Q: What are we starting from? The target is an 8-oxo-dGTP diphosphatase from Alphaproteobacteria, possibly a single domain of it.

Target: MKIVGTAIIADKEGRILIGQRPEGKDLAGLWEFPGGKQEAGETVEQCIVREIREELGVCCRVGNFLMSTSKAYPHGEFKLMFYRAELDGTAEPQPLVHQELRWVRPEELAQYAFPPADVEIINFLRGTPEN

Starting 72-residue minibinder: RIAELLRELARVLRAPGMSLPEHRRRVRDLARRLRRAGDSSPDRARDRPLVDRFMDLVVEFFRRRAERARRQ

The two are predicted to dock like this:
């Protein structure tokens, strides 16, 4: 099983950062939360920090674990681990990997096409009483 | 090779007269190439310090631009 560290990055207004997958990749054009595969010798939190640096060109602080979702593929099973995260106060994320980045309110997430693996976290984010 | 990408990034970051949109485009291209090179690397542990150094430069570049914009 491979672990994928995934960041739910919120700003002060509670908007969530999402990125559009680039053309020429699996699930091209769909939206996703930033993250990537865990590498040997790192925690999931360290994986998230590394991936946010590589994908967005910014530093982040990783907060609470939210949930995990498993998805089976022909060559193995993946476990997506979702953590809350915050960017530093002056950093603007850059689309270093993604086609486009957007800050969206949780109630707006349903307007975007996501891979099936993201359905549960999206329902969680939309159902939070404090939203 | 990752070392070559790092040297090219350093040249891009020091290039005079380049607009911010062009800097972003050049940095994006290099970052994409770095990711592909890392994915095919037979020795990821050996490459990690170079990748980290590359990302240090990228993060610092955008941090300074954000600070400059805020002060104006």
């Amino acid at each position: 099983m491979k672990i994928v560290g995934t960041a739910i990055i919120a700003d002060k207004e509670g908007r969530i950062l999402i990125g559009q997958r680039p053309e020429g990749k699996d699930l091209a054009g769909l939206w996703e939360f930033p993250g990537g595969k865990q590498e040997a010798g790192e925690t999931v939190e360290q994986c998230i920090v590394r991936e946010i640096r590589e994908e967005l060109g910014v530093c982040c602080r990783v907060g609470n674990f939210l949930m995990s979702t498993s998805k089976a593929y022909p060559h193995g099973e993946f476990k997506l681990m979702f953590y809350r995260a915050e960017l530093d106060g002056t950093a603007e994320p850059q689309p270093l990997v993604h086609q486009e980045l957007r800050w969206v309110r949780p109630e707006e997430l349903a307007q975007y096409a996501f891979p099936p693996a993201d359905v549960e976290i999206i329902n969680f984010l939309r159902g939070t009483p404090e939203n | 090779r990752i070392a070559e990408l790092l040297r090219e990034l350093a040249r891009v970051l020091r290039a005079p007269g380049m607009s911010l949109p062009e800097h972003r485009r050049r940095v994006r291209d290099l970052a994409r190439r770095l990711r592909r090179a890392g994915d095919s690397s037979p020795d990821r542990a050996r490459d990690r310090p170079l990748v980290d150094r590359f990302m240090d430069l990228v993060v610092e570049f955008f941090r300074r631009r954000a600070e400059r914009a805020r002060r104006q």

How does the binder sit?

A: Its second helix reaches the target's Pro95–His98 loop and acidic Glu51, Glu54 and Glu55. Its third runs from the target's Glu39 across Arg53, Glu54, Gly57 and Val58 to Gln94 and Thr90. All structures and binding effects here are computed, and none has been tested experimentally.

Q: The binder's Asp52 makes a backbone hydrogen bond with the target's Arg53. Could glutamate in its place give a tighter hold?

A: No, the predicted hold stays similar, so Asp52 remains. The bond persists, plausibly because it depends little on side-chain length. Elsewhere, the binder's Arg32 gains contact with the target's Pro95 and Leu96, and its Ala66 with Ala91.

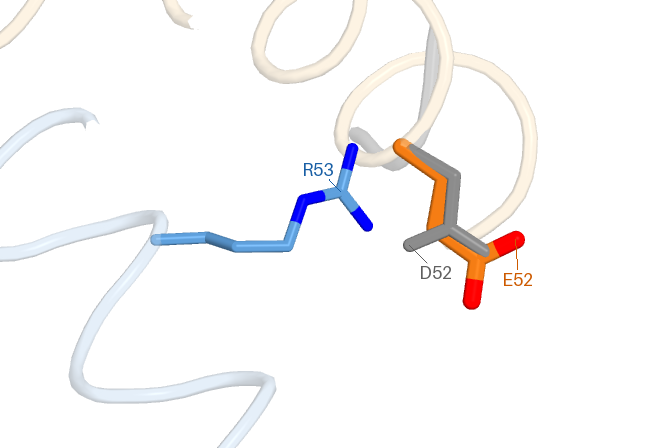
Glutamate in place of Asp52 beside Arg53, with the old side chain gray, the new one orange and target residues blue. In every panel, a dashed line is a polar contact in that particular model; the text goes by what most predictions agree on, which may be fewer bonds.

Q: What happens with isoleucine in place of the binder's Val27, which grazes the target's Leu96?

A: Predicted binding improves, and this mutant becomes the running best. Ile27 still only grazes Leu96, so contacts don't explain the gain. Isoleucine's greater comfort in helices may help.

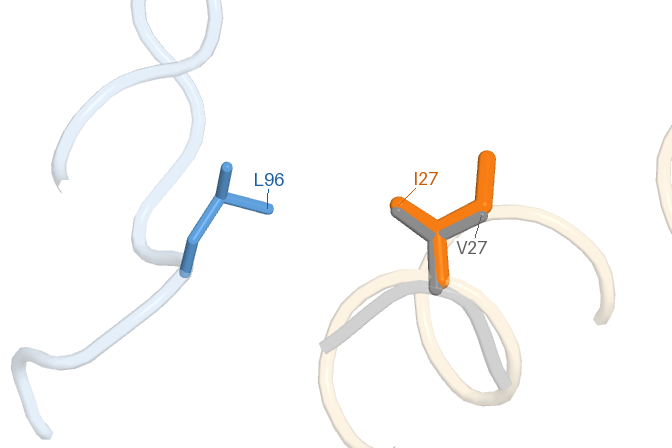
Isoleucine in place of Val27, near the target's Leu96.

Q: Does binding survive lysine in place of Arg24, proline in place of Arg44, phenylalanine in place of Met55 and methionine in place of Leu57? On the target, Arg24 hydrogen-bonds to Gln94, Arg44 pairs with Glu39, and Met55 rests against Arg53 and Glu54. Leu57 has no lasting contact.

A: No, predicted binding weakens sharply, and the mutant is dropped. It has no reliable modelled placement on the target, so no single mutation can be blamed.

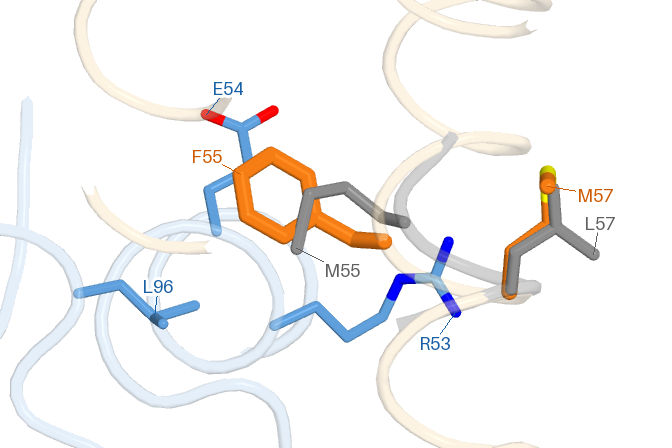
Phenylalanine in place of Met55 and methionine in place of Leu57, overlaid on the earlier pose with the target's Arg53, Glu54 and Leu96.

Q: With only phenylalanine in place of Met55, against that Arg53–Glu54 patch, would the binder hold more firmly?

A: No, about as firmly in the prediction, so Met55 stays. The ring covers the same residues, though the binder's Arg35 loses its salt bridges to Glu51, Glu54 and Glu55. Phenylalanine alone evidently doesn't explain the previous collapse.

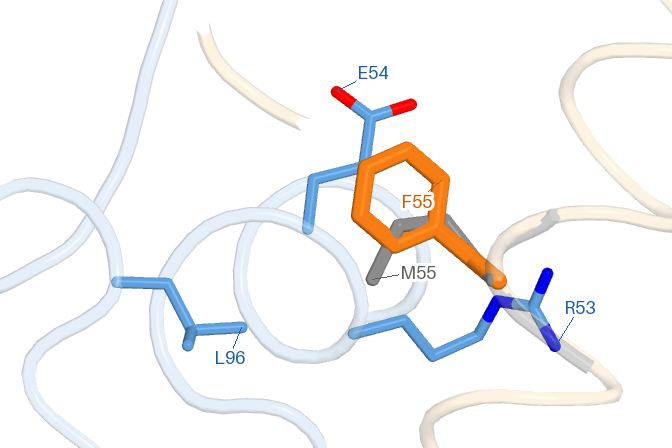
Phenylalanine in place of Met55, with the target's Arg53, Glu54 and Leu96.

Q: Would binding suffer with valine in place of the binder's Leu34, which makes no regular target contact?

A: No, predicted binding actually improves, and Val34 joins the running best. It doesn't engage the target either, but the binder's Arg32 gains a hydrogen bond to Leu96's backbone. The smaller side chain may let the second helix settle differently.

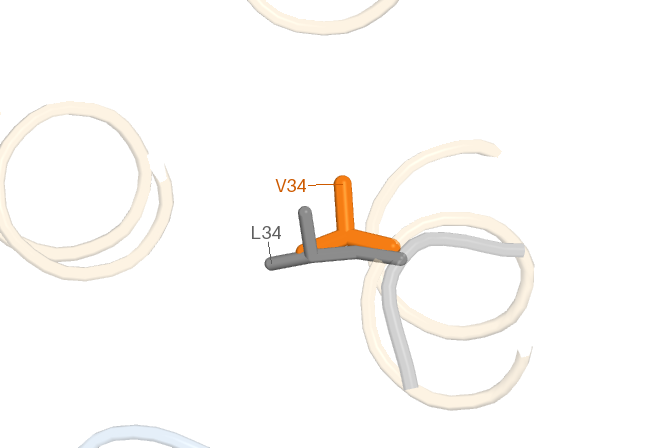
Valine in place of Leu34, with no target residue close enough to draw.

Q: Could glutamate in place of Arg24, leucine in place of Arg32, glycine in place of Met55 and asparagine in place of Arg63 tighten the hold? Arg24 and Arg63 brush the target's Gln94 and Ala91, respectively. Arg32 bonds to the backbone of Leu96, Val97 and His98, and Met55 covers Arg53 and Glu54.

A: No, the predicted hold is far looser, and none is kept. Leu32 merely leans on Val97, Gly55 hardly reaches Arg53, and the binder's Asp52 loses its Arg53 bond. Glu24 still brushes Gln94, Asn63 bonds to Ala91's backbone, and the binder's Arg48 shifts from Glu54 toward Ala40 and Glu42. Lost loop bonds and lost packing are plausible causes, but neither is isolated.

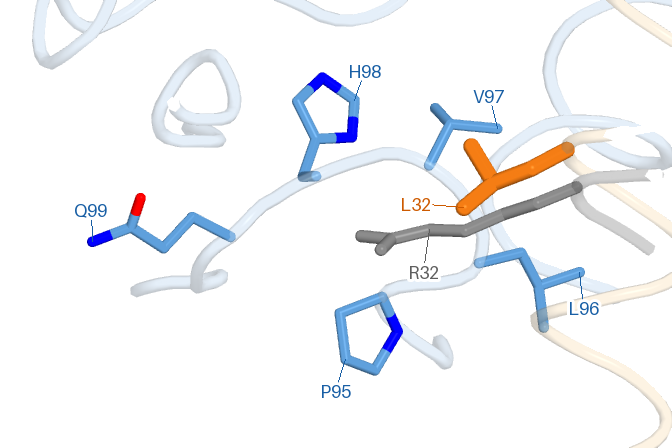
Leucine in place of Arg32, beside the target's Pro95 through Gln99.

Q: What happens with valine in place of Ile27, isoleucine in place of Val34, glycine in place of Asp39 and phenylalanine in place of Met55? Ile27 skims the target's Leu96, Met55 meets Arg53 and Glu54, and the others stay clear.

A: Predicted binding gets much weaker, so the running best stands. The mutated positions keep their contacts, but the binder's Ala31 leaves Leu96, and its Arg32 loses backbone bonds to Leu96 and Val97. Replacing both earlier gains may contribute, as may a helix-loosening glycine.

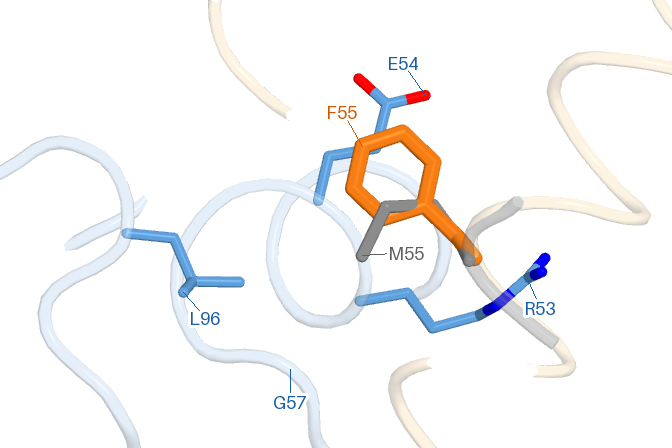
Phenylalanine in place of Met55, with the target's Arg53, Glu54, Gly57 and Leu96.

Q: Does binding survive serine in place of Arg1, lysine in place of Arg28, arginine in place of Gly38 and alanine in place of Asp47? Only Arg28 engages the target, bonding to the backbone of Pro95 and His98 and resting on Leu96.

A: Yes, and it is predicted to improve, making this the running best. Lys28 keeps those contacts and also lies against Pro95, Arg38 forms a salt bridge with the target's Glu54, and Ser1 and Ala47 stay clear. The binder's Arg35 gains a bond to Leu96's backbone, while Ala31 and Arg32 lose the same contacts as in the previous mutant, so those seem dispensable. The new bridge could help, but the credit belongs to the group.

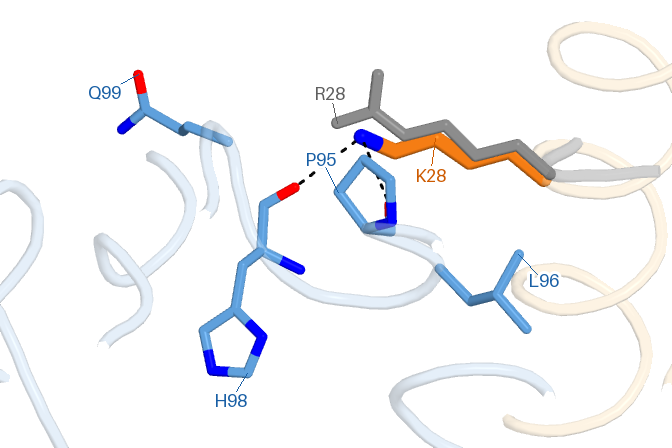
Lysine in place of Arg28, with the target's Pro95, Leu96, His98 and Gln99.

Q: The binder's Asp56 forms a salt bridge with the target's Arg53. Would threonine in its place hold more firmly?

A: No, about as firmly by prediction, and Asp56 stays. Threonine hydrogen-bonds to Arg53, suggesting that a neutral polar partner suffices.

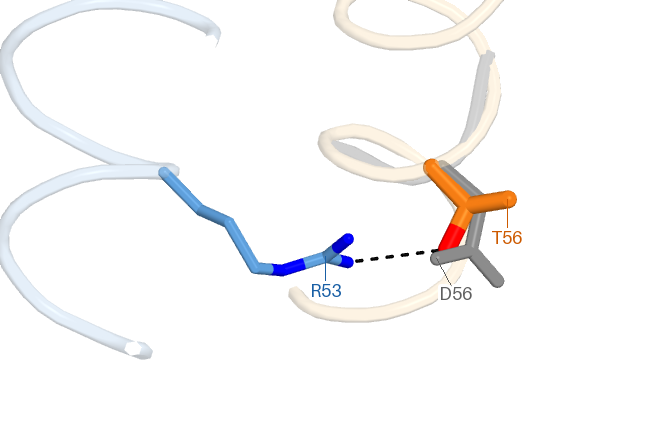
Threonine in place of Asp56, beside the target's Arg53.

Q: Would binding suffer with valine in place of Leu13, proline in place of Arg44, phenylalanine in place of Met55 and alanine in place of Arg65? Arg44 now just brushes the target's Glu39, Met55 covers Arg53 and Glu54, and the others make no lasting contact.

A: No, it is expected to hold steady, and the mutant is set aside. Phe55 rests on Glu54 alone, and the other new residues stay off the target. Since Pro44 and Phe55 are tolerated here, the earlier collapse may involve Lys24 or Met57, though the surrounding sequence has changed.

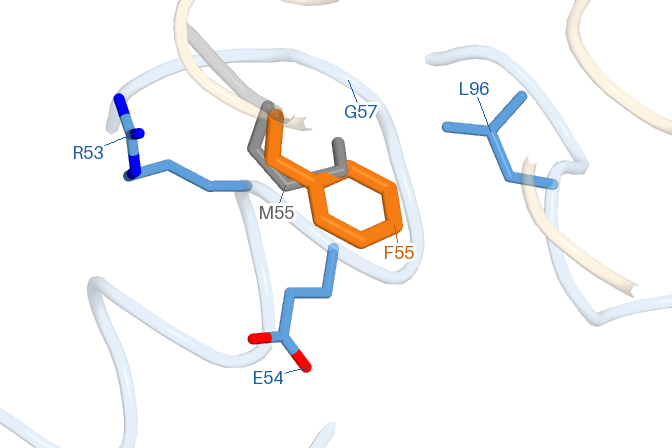
Phenylalanine in place of Met55, near the target's Arg53, Glu54, Gly57 and Leu96.

Q: The binder's Arg35 bonds to the backbone of the target's Leu96 and lies against Val97. Could leucine in its place tighten the hold?

A: No, the modelled hold stays similar, so Arg35 remains. Leucine leans on Glu54 instead. The binder's Ala31 and Arg32 regain Leu96, and its Arg38 pairs with Glu39, perhaps compensating.

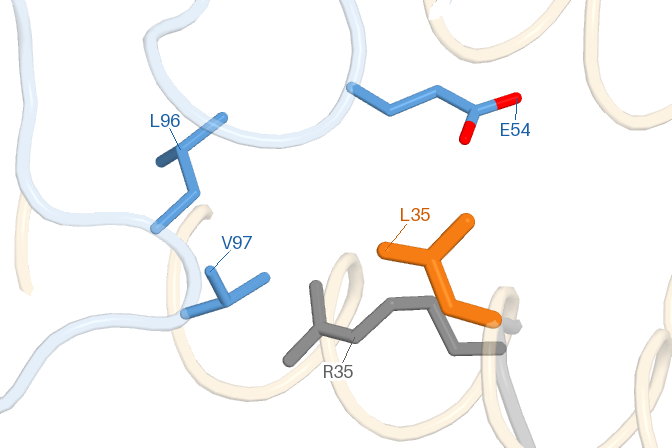
Leucine in place of Arg35, with the target's Glu54, Leu96 and Val97.

Q: What happens with leucine in place of Met55, over the target's Arg53 and Glu54?

A: Predicted binding gets far weaker, and methionine stays. Leucine touches the same residues, and a like-charge encounter between the binder's Asp52 and Glu54 even disappears, so contacts don't explain it. Perhaps flexible methionine and a flat ring fit where leucine's forked tip cannot.

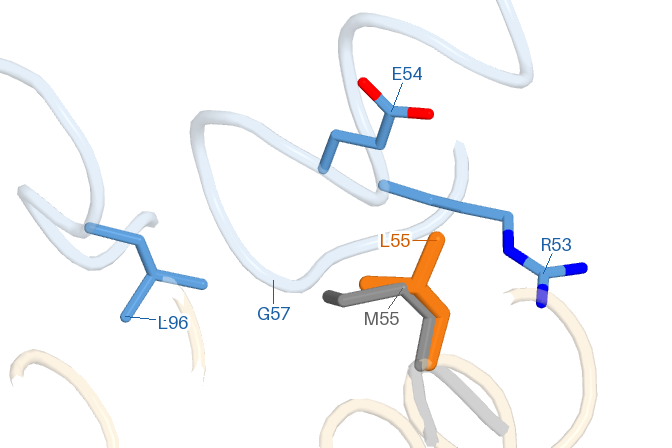
Leucine in place of Met55, with the target's Arg53, Glu54, Gly57 and Leu96.

Q: Does binding survive glutamate in place of Met55, on that same patch?

A: No, it weakens in the prediction, so this too is dropped. Glutamate gains a salt bridge with Arg53 but presses against the negative Glu54. The binder's Arg35 also meets Glu54, while Asp52's encounter with it fades. Repulsion and the cost of partly burying a charge probably outweigh the bridge.

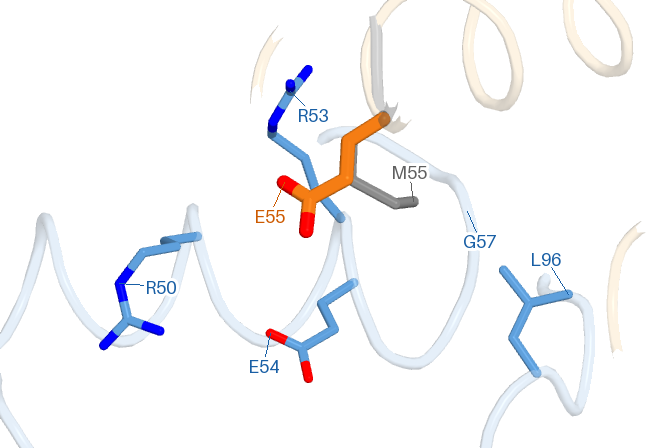
Glutamate in place of Met55, with the target's Arg50, Arg53, Glu54, Gly57 and Leu96.

Q: The binder's Phe62 rests against the target's Gln94. Would tyrosine in its place hold more firmly?

A: No, the computed hold is about the same, and Phe62 stays. The ring still meets Gln94, and the hydroxyl apparently adds little.

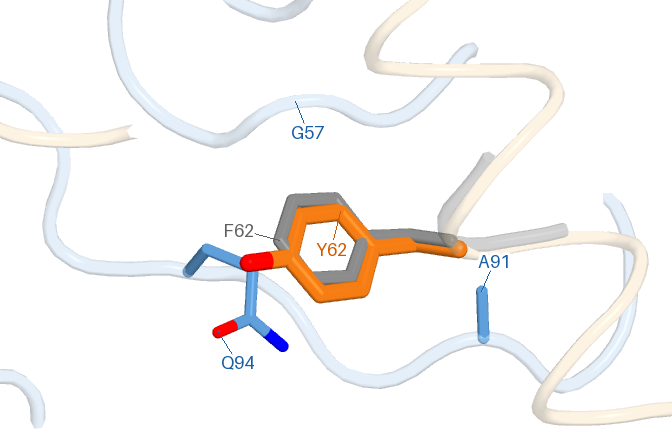
Tyrosine in place of Phe62, with the target's Gly57, Ala91 and Gln94.

Q: Would binding suffer with phenylalanine in place of Arg35, which contacts the target's Leu96 backbone and Val97?

A: No, it is predicted to hold steady, and arginine is retained. The ring gives up the hydrogen bond but rests against Glu54 and Val97. As with leucine, nonpolar contact seems an adequate substitute.

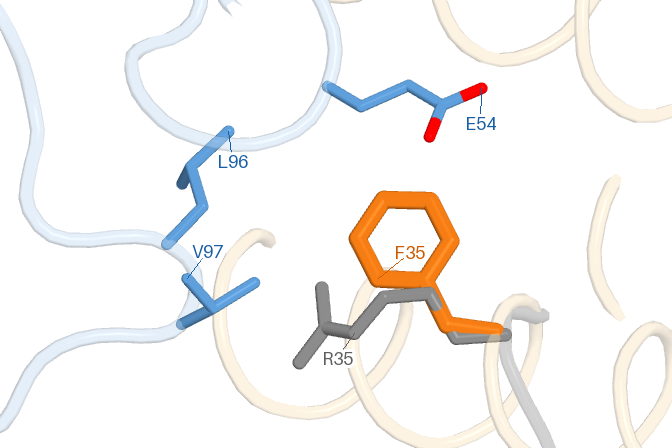
Phenylalanine in place of Arg35, with the target's Glu54, Leu96 and Val97.

Q: Could asparagine in place of the binder's Arg70, which skims the target's Thr90, give a tighter hold?

A: No, the predicted hold stays similar, and Arg70 remains. Asparagine hydrogen-bonds to Thr90, but at the interface's edge that may be worth little more than bonding to water.

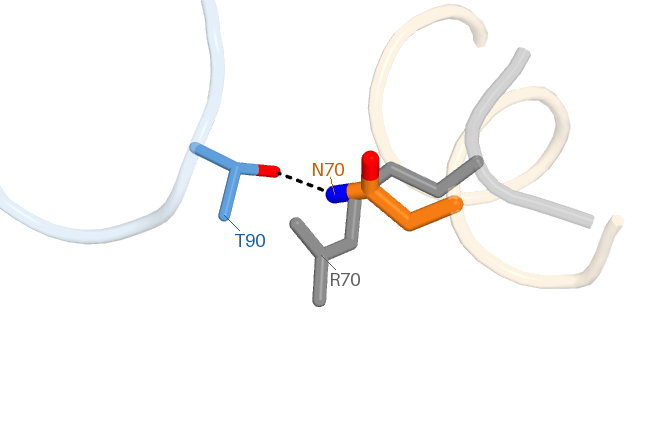
Asparagine in place of Arg70, beside the target's Thr90.

Q: Which design is best overall?

A: The one carrying Ser1, Ile27, Lys28, Val34, Arg38 and Ala47. It is predicted to bind far better than the start, with a confidently modelled interface.

Final sequence: SIAELLRELARVLRAPGMSLPEHRRRIKDLARRVRRARDSSPDRARARPLVDRFMDLVVEFFRRRAERARRQ

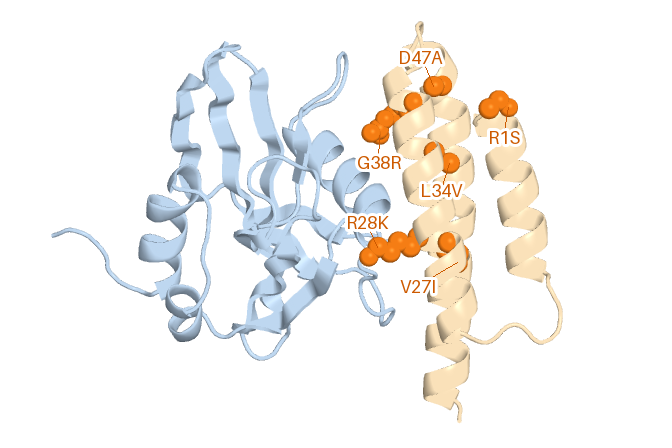
The final complex, with the target pale blue, the binder pale orange and side chains that differ from the start as orange spheres.

Q: What does this target want from a binder?

A: The predictions favor hydrogen-bond donors along the target's Gln94–His98 loop, supplied by the binder's Arg24, Lys28 and Arg35, although position 35 also accepts leucine or phenylalanine. They favor positive side chains facing Glu39 and Glu54, as Arg48 and Arg38 provide.

Around the target's Arg53, they support an acid at binder position 52, aspartate or threonine at 56, and methionine or phenylalanine at 55. Val59 covers the target's Gly57 and Val58, an aromatic ring at 62 meets Gln94, and Ala66 meets Ala91. Ile27 and Val34 help despite little direct contact.

They argue most clearly against leucine or glutamate at 55. Glycine at 39 or 55 and replacements for Arg24 also merit caution, though these appear only alongside other mutations.